User: The target is a transmembrane protein from Pseudomonadota.

Target sequence: MHTRTKKILDFWFKETPPKKRFQRHKDFDALIKKNFLKDYELAGSNEYDDWQDSPLGSLALVILFDQFSRNMFRDDPKAFIQDHKARLIVNDSVYAGFLDEMDQDQRLFMILPLIHSEEITDHDMAYYLLDKFLKDHPGLISIKKSWKDHTLVIKKFHRYPHRNLVLVRKSTPEEIEFLAQPNSSW

Starting binder: MTREKHALVRRLSGEVHEGLQAELREAYRRGPESEEGPRLMAEAFELFDRADPFFAELRARLR

In silico complex, binder last:
Amino acid sequence: MHTRTKKILDFWFKETPPKKRFQRHKDFDALIKKNFLKDYELAGSNEYDDWQDSPLGSLALVILFDQFSRNMFRDDPKAFIQDHKARLIVNDSVYAGFLDEMDQDQRLFMILPLIHSEEITDHDMAYYLLDKFLKDHPGLISIKKSWKDHTLVIKKFHRYPHRNLVLVRKSTPEEIEFLAQPNSSW
Amino acid sequence: MTREKHALVRRLSGEVHEGLQAELREAYRRGPESEEGPRLMAEAFELFDRADPFFAELRARLR
């Protein structure tokens, strides 16, 4: 395994408490940016394309494009600009049989880019993969609830309204009403 | 496996994925409350499941 691949995966899966993965913390975001911004830029320039030849290399790219991007670029469209690349890696990894070589936490983060998609068909794929690969995840009930909540937003609005400001998208009246409610963003 | 063999598997899987996505979009065009929408969705994933052993065999032969 490439040294940078191991560093990324050890940071996210071994050194980061699970609670921190889903919270906004300025110090944690700054640490990710300090340690991994160069990897993100090199991955985005296709200099890490050969990482896709292995399960853990593919997973590290997904972490860079889907997770670290959001930590490094709060309130910035750059948080989302590489999401498409992450989803392509998910698709390729499924057909390569790579999820079979991952543990339950690794599988969760490999599939998550599909739930972050504003395309409803990606959410259907995510639930199919959840049933196939995540049945033994200790947090399965919470994962299903969280993913259902995300999907209901896409079913209703066909996008995530909380991204509208950052992506310079005009919110509809229904989206404005939704955004005024608690728990309208993740 | 060589890079050329990985590229072949990726190309074939991309075609299957595009087909699955097209079928899922058609299911939504018919509507979730229709008789046809849910049936098309189930058929799309059934076809996806049938592709799985083909890719497993392909990977085994290309190693």
């Amino acid at each position: 395994m490439h040294t940078r691949t191991k560093k990324i995966l050890d940071f996210w899966f071994k050194e980061t408490p699970p609670k921190k993965r889903f919270q906004r913390h300025k110090d944690f975001d700054a640490l990710i940016k300090k340690n991994f911004l160069k990897d993100y830029e090199l991955a985005g320039s296709n200099e890490y394309d050969d990482w896709q030849d292995s399960p853990l290399g593919s997973l590290a790219l997904v972490i860079l494009f889907d997770q670290f991007s959001r930590n490094m670029f709060r309130d910035d469209p750059k948080a989302f600009i590489q999401d498409h690349k992450a989803r392509l890696i998910v698709n390729d990894s499924v057909y390569a049989g790579f999820l079979d070589e991952m543990d339950q936490d690794q599988r969760l983060f490999m599939i998550l880019p599909l739930i972050h998609s504003e395309e409803i068909t990606d959410h259907d794929m995510a639930y199919y993969l959840l049933d196939k690969f995540l049945k033994d995840h200790p947090g399965l009930i919470s994962i299903k609830k969280s993913w259902k909540d995300h999907t209901l937003v896409i079913k209703k609005f066909h996008r995530y309204p909380h991204r509208n400001l950052v992506l310079v998208r005009k919110s509809t009246p229904e989206e404005i009403e939704f955004l005024a409610q608690p728990n309208s963003s993740w | 496996m060589t890079r050329e063999k990985h590229a072949l598997v990726r190309r074939l899987s991309g075609e299957v994925h595009e087909g699955l996505q097209a079928e899922l979009r058609e299911a939504y065009r018919r509507g979730p409350e229709s008789e046809e929408g849910p049936r098309l969705m189930a058929e799309a994933f059934e076809l996806f499941d049938r592709a799985d052993p083909f890719f497993a065999e392909l990977r085994a032969r290309l190693r």

All structures and outcomes here are computed, not measured. Does Met41Ala confer improved recognition of the target?

Reply: No, predicted recognition worsens, so methionine stays. Met41, on the binder's second helix, rests against target Asp124. Alanine is probably too short to reach it, though the variant has no reliable pose to confirm this.

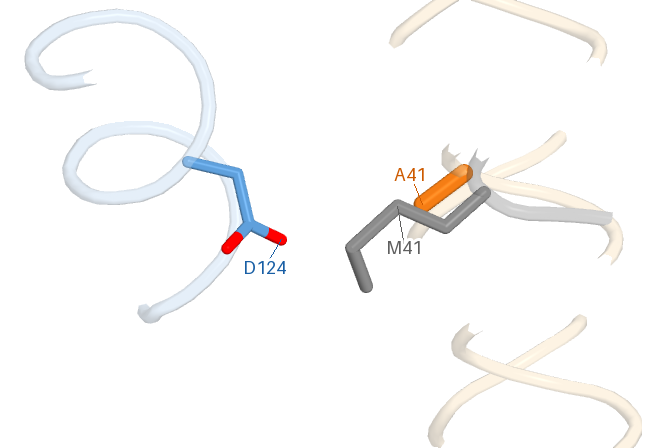
Met41Ala beside target Asp124, with the old side chain gray, the new one orange and the target blue. In every panel, a dashed line is a polar contact in that particular model; the text follows the consensus of the predictions, so the two can differ.

User: Would Arg10Ile/Phe45Val/Arg59Gly make a stronger or a weaker candidate?

Reply: Much weaker, the predictions say, and the start remains the running best. Binder Arg10 forms a salt bridge with target Asp92, Phe45 lies against target Asp124, Met125 and Tyr128, and Arg59 hydrogen-bonds to the backbone of target Tyr95. The replacements shed charge and bulk, but the variant cannot be placed reliably, and no edit can be blamed alone.

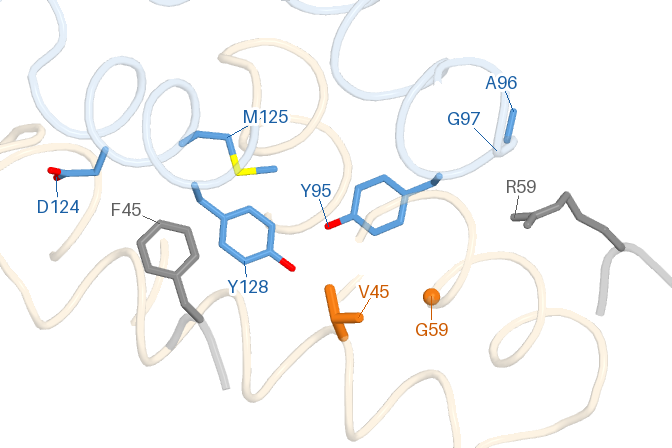
Phe45Val and Arg59Gly overlaid on the earlier pose, near target Tyr95, Asp124, Met125 and Tyr128.

User: Is His6Asp an upgrade or a downgrade?

Reply: A large predicted downgrade, so it is dropped. His6, on the binder's first helix, sits against target Asp53. The variant has no trustworthy pose, but repulsion between neighboring negative charges is a likely cause.

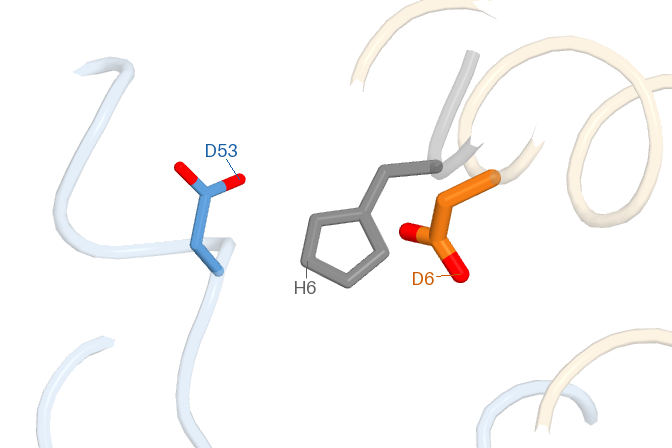
His6Asp overlaid on the earlier pose, beside target Asp53.

User: Is the binder improved by Tyr28Gln?

Reply: It appears so in the predictions, and this becomes the running best. On the first helix, glutamine keeps tyrosine's hydrogen bond to target Asp124 and contact with Ile120, but leaves Thr121. Binder Arg25 now meets that threonine, and binder Asp49 pairs with target Lys132, while binder Arg3 loses its salt bridge to target Asp53. The slimmer side chain may let the helices settle better.

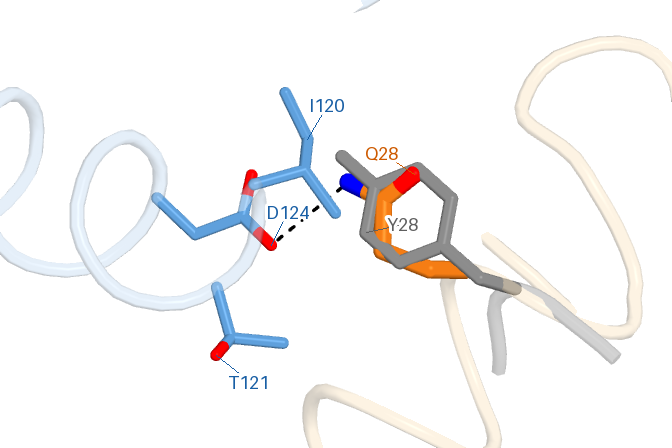
Tyr28Gln with target Ile120, Thr121 and Asp124.

User: Would Ser13Arg likely compromise the binder's hold?

Reply: Yes, the predicted hold suffers badly, so serine stays. Binder Ser13 lies against target Tyr95, as do several other side chains from both helices. Arginine probably finds too little room there, although no dependable pose shows it.

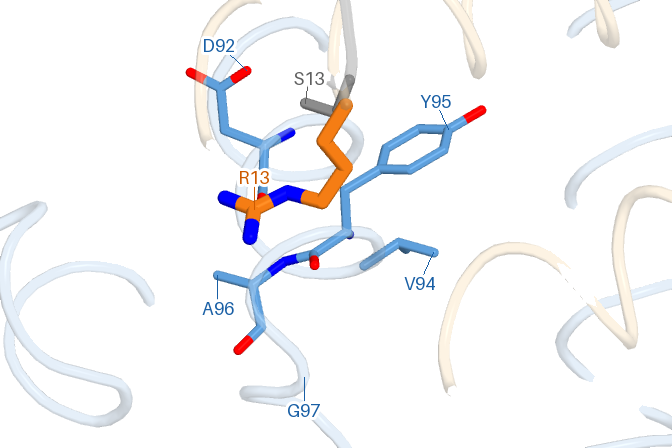
Ser13Arg overlaid on the earlier pose, near target Asp92, Val94 and Tyr95.

User: Does Gln28Asp/Met41Asn confer improved recognition?

Reply: No, computed recognition worsens, and neither edit is kept. Binder Asp28 still touches target Ile120, but puts a negative charge beside target Asp124, where glutamine offers a hydrogen bond. Binder Asn41 only grazes that aspartate, against which methionine packs. Either change could contribute.

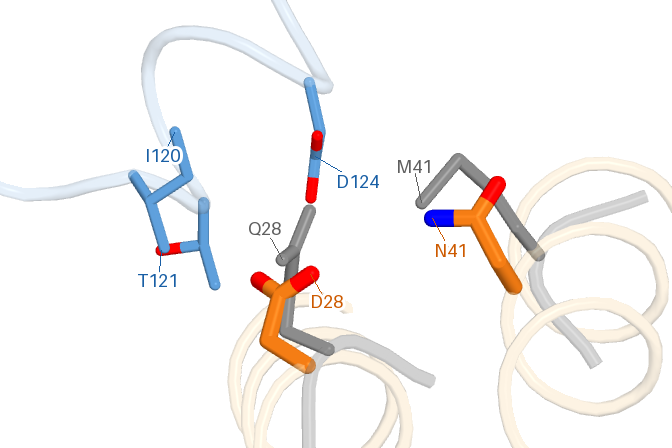
Gln28Asp/Met41Asn around target Ile120, Thr121 and Asp124.

User: Would His6Arg/Phe48Leu be a stronger or a weaker candidate?

Reply: Stronger, by prediction, making it the running best. Binder Arg6 turns histidine's contact with target Asp53 into a salt bridge and also reaches target Gln52. On the second helix, Leu48 keeps phenylalanine's contacts with target Tyr95, Met125 and Tyr128, losing Val94. The charge pairing looks helpful, but the edits' effects cannot be separated.

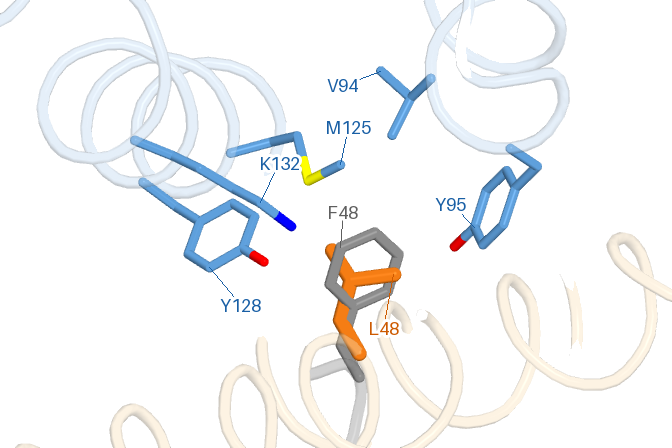
Phe48Leu among target Val94, Tyr95, Met125 and Tyr128.

User: Is Arg3His an upgrade or a downgrade?

Reply: Neither; it is a predicted sideways move, and arginine stays. Near the binder's N-terminus, Arg3 only brushes target Asp50 and Asp53, and histidine makes no lasting contact, so there seems little to lose.

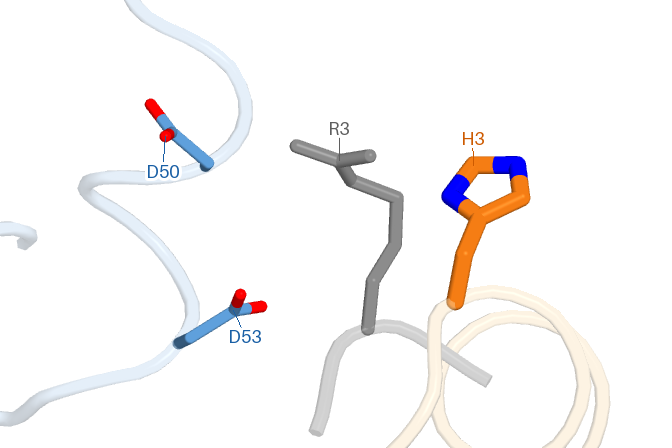
Arg3His near target Asp50 and Asp53.

User: Is the binder improved by Glu23Leu?

Reply: The predictions suggest so, and Leu23 joins the running best. Neither residue at this first-helix position steadily touches the target, and binder Phe45 loses contact with target Met125, so the contacts do not explain the gain.

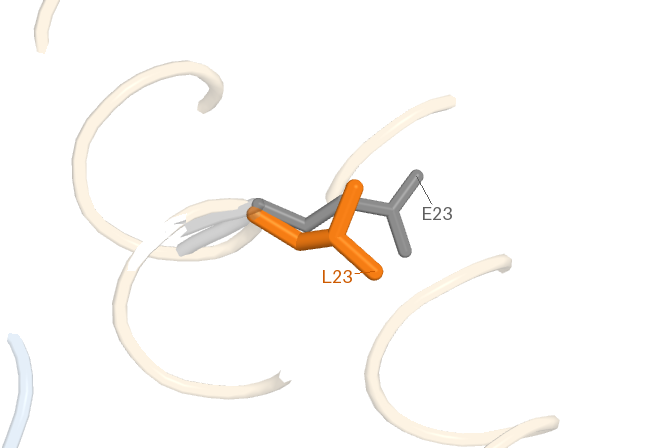
Glu23Leu, with no target residue close enough to draw.

User: With Leu23 in place, would Arg3His compromise the hold?

Reply: Unlikely; the modelled hold stays about the same, and the edit is not kept. Binder Arg3 has no stable partner here, and histidine merely skims target Asp53.

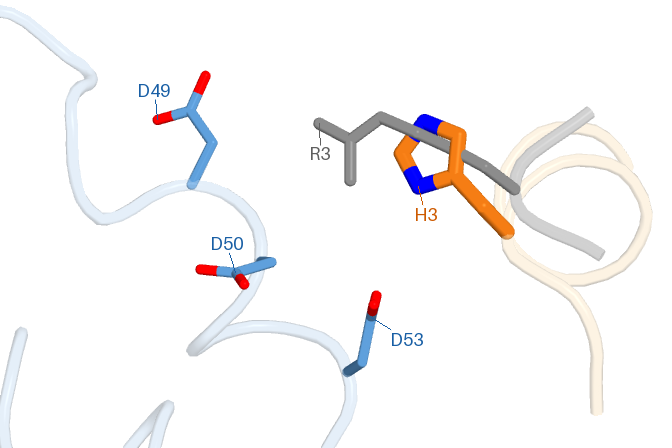
Arg3His near target Asp49, Asp50 and Asp53.

User: Does Arg6Asn/His17Ala/Asp52Trp confer improved recognition?

Reply: No; predicted recognition is essentially unaffected, so the running best stands. Binder Asn6 gives up the salt bridge to target Asp53, and Ala17 loses histidine's hydrogen bonds to target Asn91 and Tyr95. On the second helix, Trp52 trades a salt bridge with target Lys132 for packing against target Val94, Tyr95, Gly97 and Phe133. The new nonpolar contact may offset the polar losses.

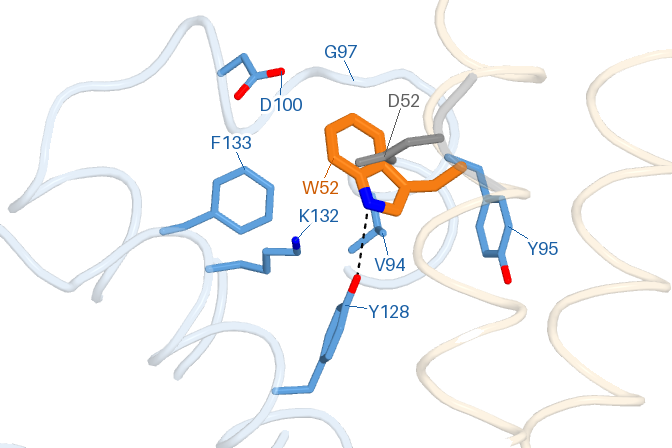
Asp52Trp with target Val94, Tyr95, Gly97, Lys132 and Phe133.

User: Would Arg6Ala/Leu20Met/Phe45Tyr be a stronger or a weaker candidate?

Reply: Stronger, it seems from the predictions, and all three edits carry forward. Binder Tyr45 keeps its ring against target Asp124 and Tyr128 and adds a hydrogen bond to the Asp124 backbone. Binder Met20, like leucine, meets target Met125. Ala6 loses the salt bridge to target Asp53, which therefore looks dispensable. This design alone cannot show which edit helps.

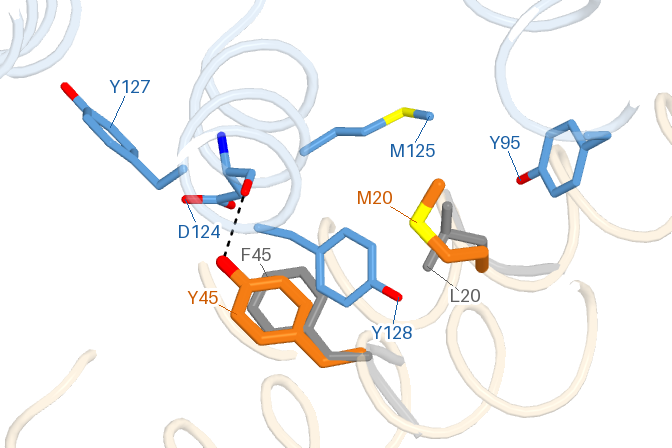
Phe45Tyr and Leu20Met near target Asp124, Met125 and Tyr128.

User: On this running best, is Arg3His an upgrade or a downgrade?

Reply: Neither; predicted binding hardly moves, and Arg3 remains. Where arginine has no steady contact, histidine hydrogen-bonds to target Asp53, and binder Arg10 gains a salt bridge to the same residue. Added contacts need not yield a better design.

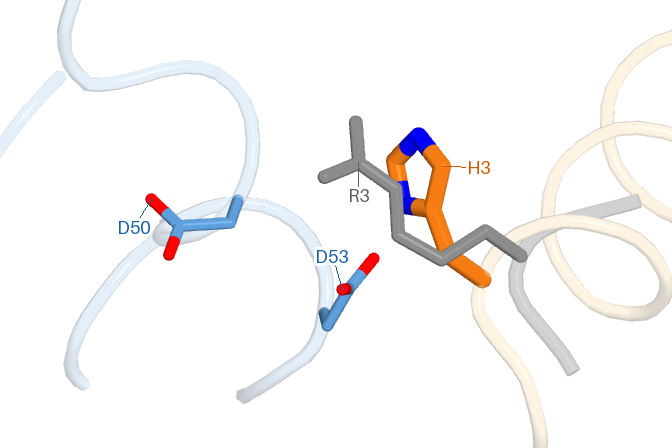
Arg3His beside target Asp50 and Asp53.

User: Is the binder improved by Tyr45Phe?

Reply: It appears not; predicted binding is about equal, and tyrosine stays. Phenylalanine loses the hydrogen bond to the backbone of target Asp124 but still lies against that residue and Tyr128. The ring seems to matter more than the hydroxyl, suggesting that the earlier gain owes more to Arg6Ala, Leu20Met or both.

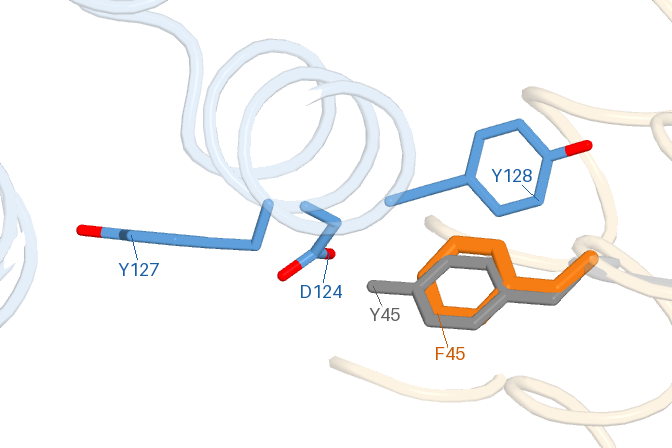
Tyr45Phe with target Asp124, Tyr127 and Tyr128.

User: Would Arg3His/Ala6His/Asp52Val likely compromise the hold?

Reply: Unlikely; the hold is expected to tighten, and this becomes the running best. Binder positions 3 and 6, previously unengaged, both meet target Asp53, with His3 hydrogen-bonding to it and also touching target Asp49 and Asp50. Binder Val52 exchanges the salt bridge to target Lys132 for nonpolar contact with target Val94 and Tyr95. The binder's own Asp49 takes over that bridge, and its Ala56 forms a backbone hydrogen bond with target Tyr95. Since Arg3His alone changes little, the gain probably needs one or both of the other edits.

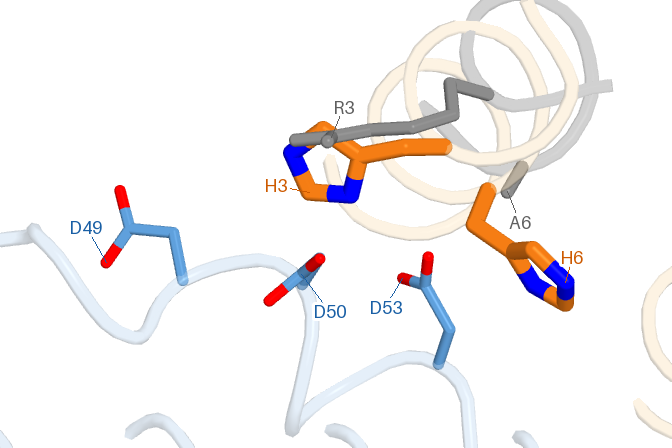
Arg3His and Ala6His facing target Asp49, Asp50 and Asp53.

User: Does Ser13Gly/Gln28Ser/Ala56Met confer improved recognition?

Reply: No, modelled recognition worsens, and the edits are dropped. Binder Gly13 nearly loses touch with target Tyr95, while Ser28 scarcely reaches target Ile120 and lacks the hydrogen bond to Asp124. Binder Met56 meets target Gly97, but the backbone bond to Tyr95 disappears, as does binder Arg59's salt bridge to target Asp92. Any of these losses could matter.

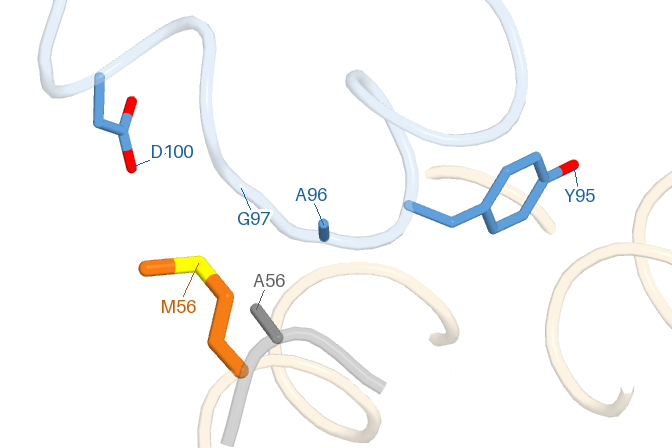
Ala56Met near target Tyr95, Ala96 and Gly97.

User: Would Arg25Lys/Ala56Asp be a stronger or a weaker candidate?

Reply: Neither; it is predicted to be roughly equivalent, leaving the running best unchanged. Binder Lys25 touches target Thr121 as arginine does. Asp56 loses the backbone bond to target Tyr95, and binder Arg59 swaps its links to target Gln52 and Asp92 for a hydrogen bond to the Ala96 backbone. This end of the second helix seems able to rearrange at little cost.

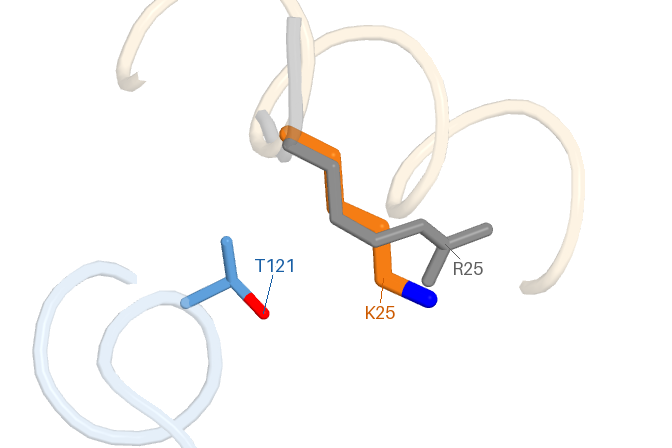
Arg25Lys beside target Thr121.

User: Is Arg10Met/Val16Leu/Asp49Gly an upgrade or a downgrade?

Reply: A steep predicted downgrade, so none is kept. Binder Met10 still touches target Asp92 but loses the salt bridge to Asp53, and Gly49 loses the one to target Lys132. Binder His3 also stops packing against the target's aspartates, while Leu16 makes fuller contact with target Tyr95. The lost charge pairs are plausible causes, though neither is isolated.

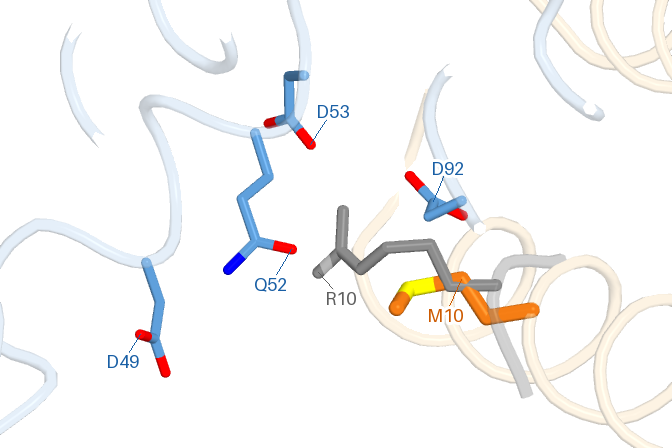
Arg10Met with target Gln52, Asp53 and Asp92.

User: Which design is best overall, and what does this target want from a binder?

Reply: The best carries Arg3His/Leu20Met/Glu23Leu/Tyr28Gln/Phe45Tyr/Phe48Leu/Asp52Val. It is predicted to be far better than the start, with a confidently modelled interface.

Its sequence: MTHEKHALVRRLSGEVHEGMQALLREAQRRGPESEEGPRLMAEAYELLDRAVPFFAELRARLR

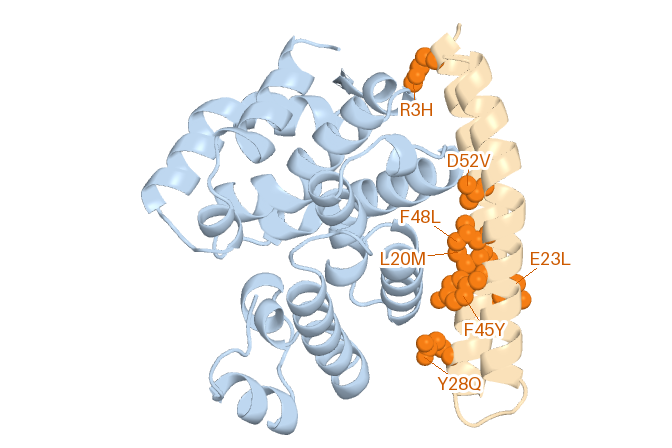
The whole final complex, with the target pale blue, the binder pale orange and side chains that differ from the start as orange spheres.

The predictions favor a largely nonpolar center over target Val94, Tyr95, Met125 and Tyr128, supplied by binder Met20, Leu48, Val52, Phe55 and either phenylalanine or tyrosine at 45. Beside target Tyr95, they favor the binder's small Ser13, with His17 providing hydrogen bonds nearby.

Around that center they favor complementary polar groups: binder Gln28 bonding to target Asp124, binder Arg10 and Arg59 facing target Asp53 and Asp92, and an acidic binder residue within reach of target Lys132. Binder positions 3 and 6 accept several side chains, and Leu23 helps without a steady contact.

The clearest things to avoid in the binder are a negative charge at 6, a bulky arginine at 13 and trimming Met41 to alanine. Designs with an acid at 28 or without Arg10 also fare worse in the predictions, though that evidence comes only from combined edits.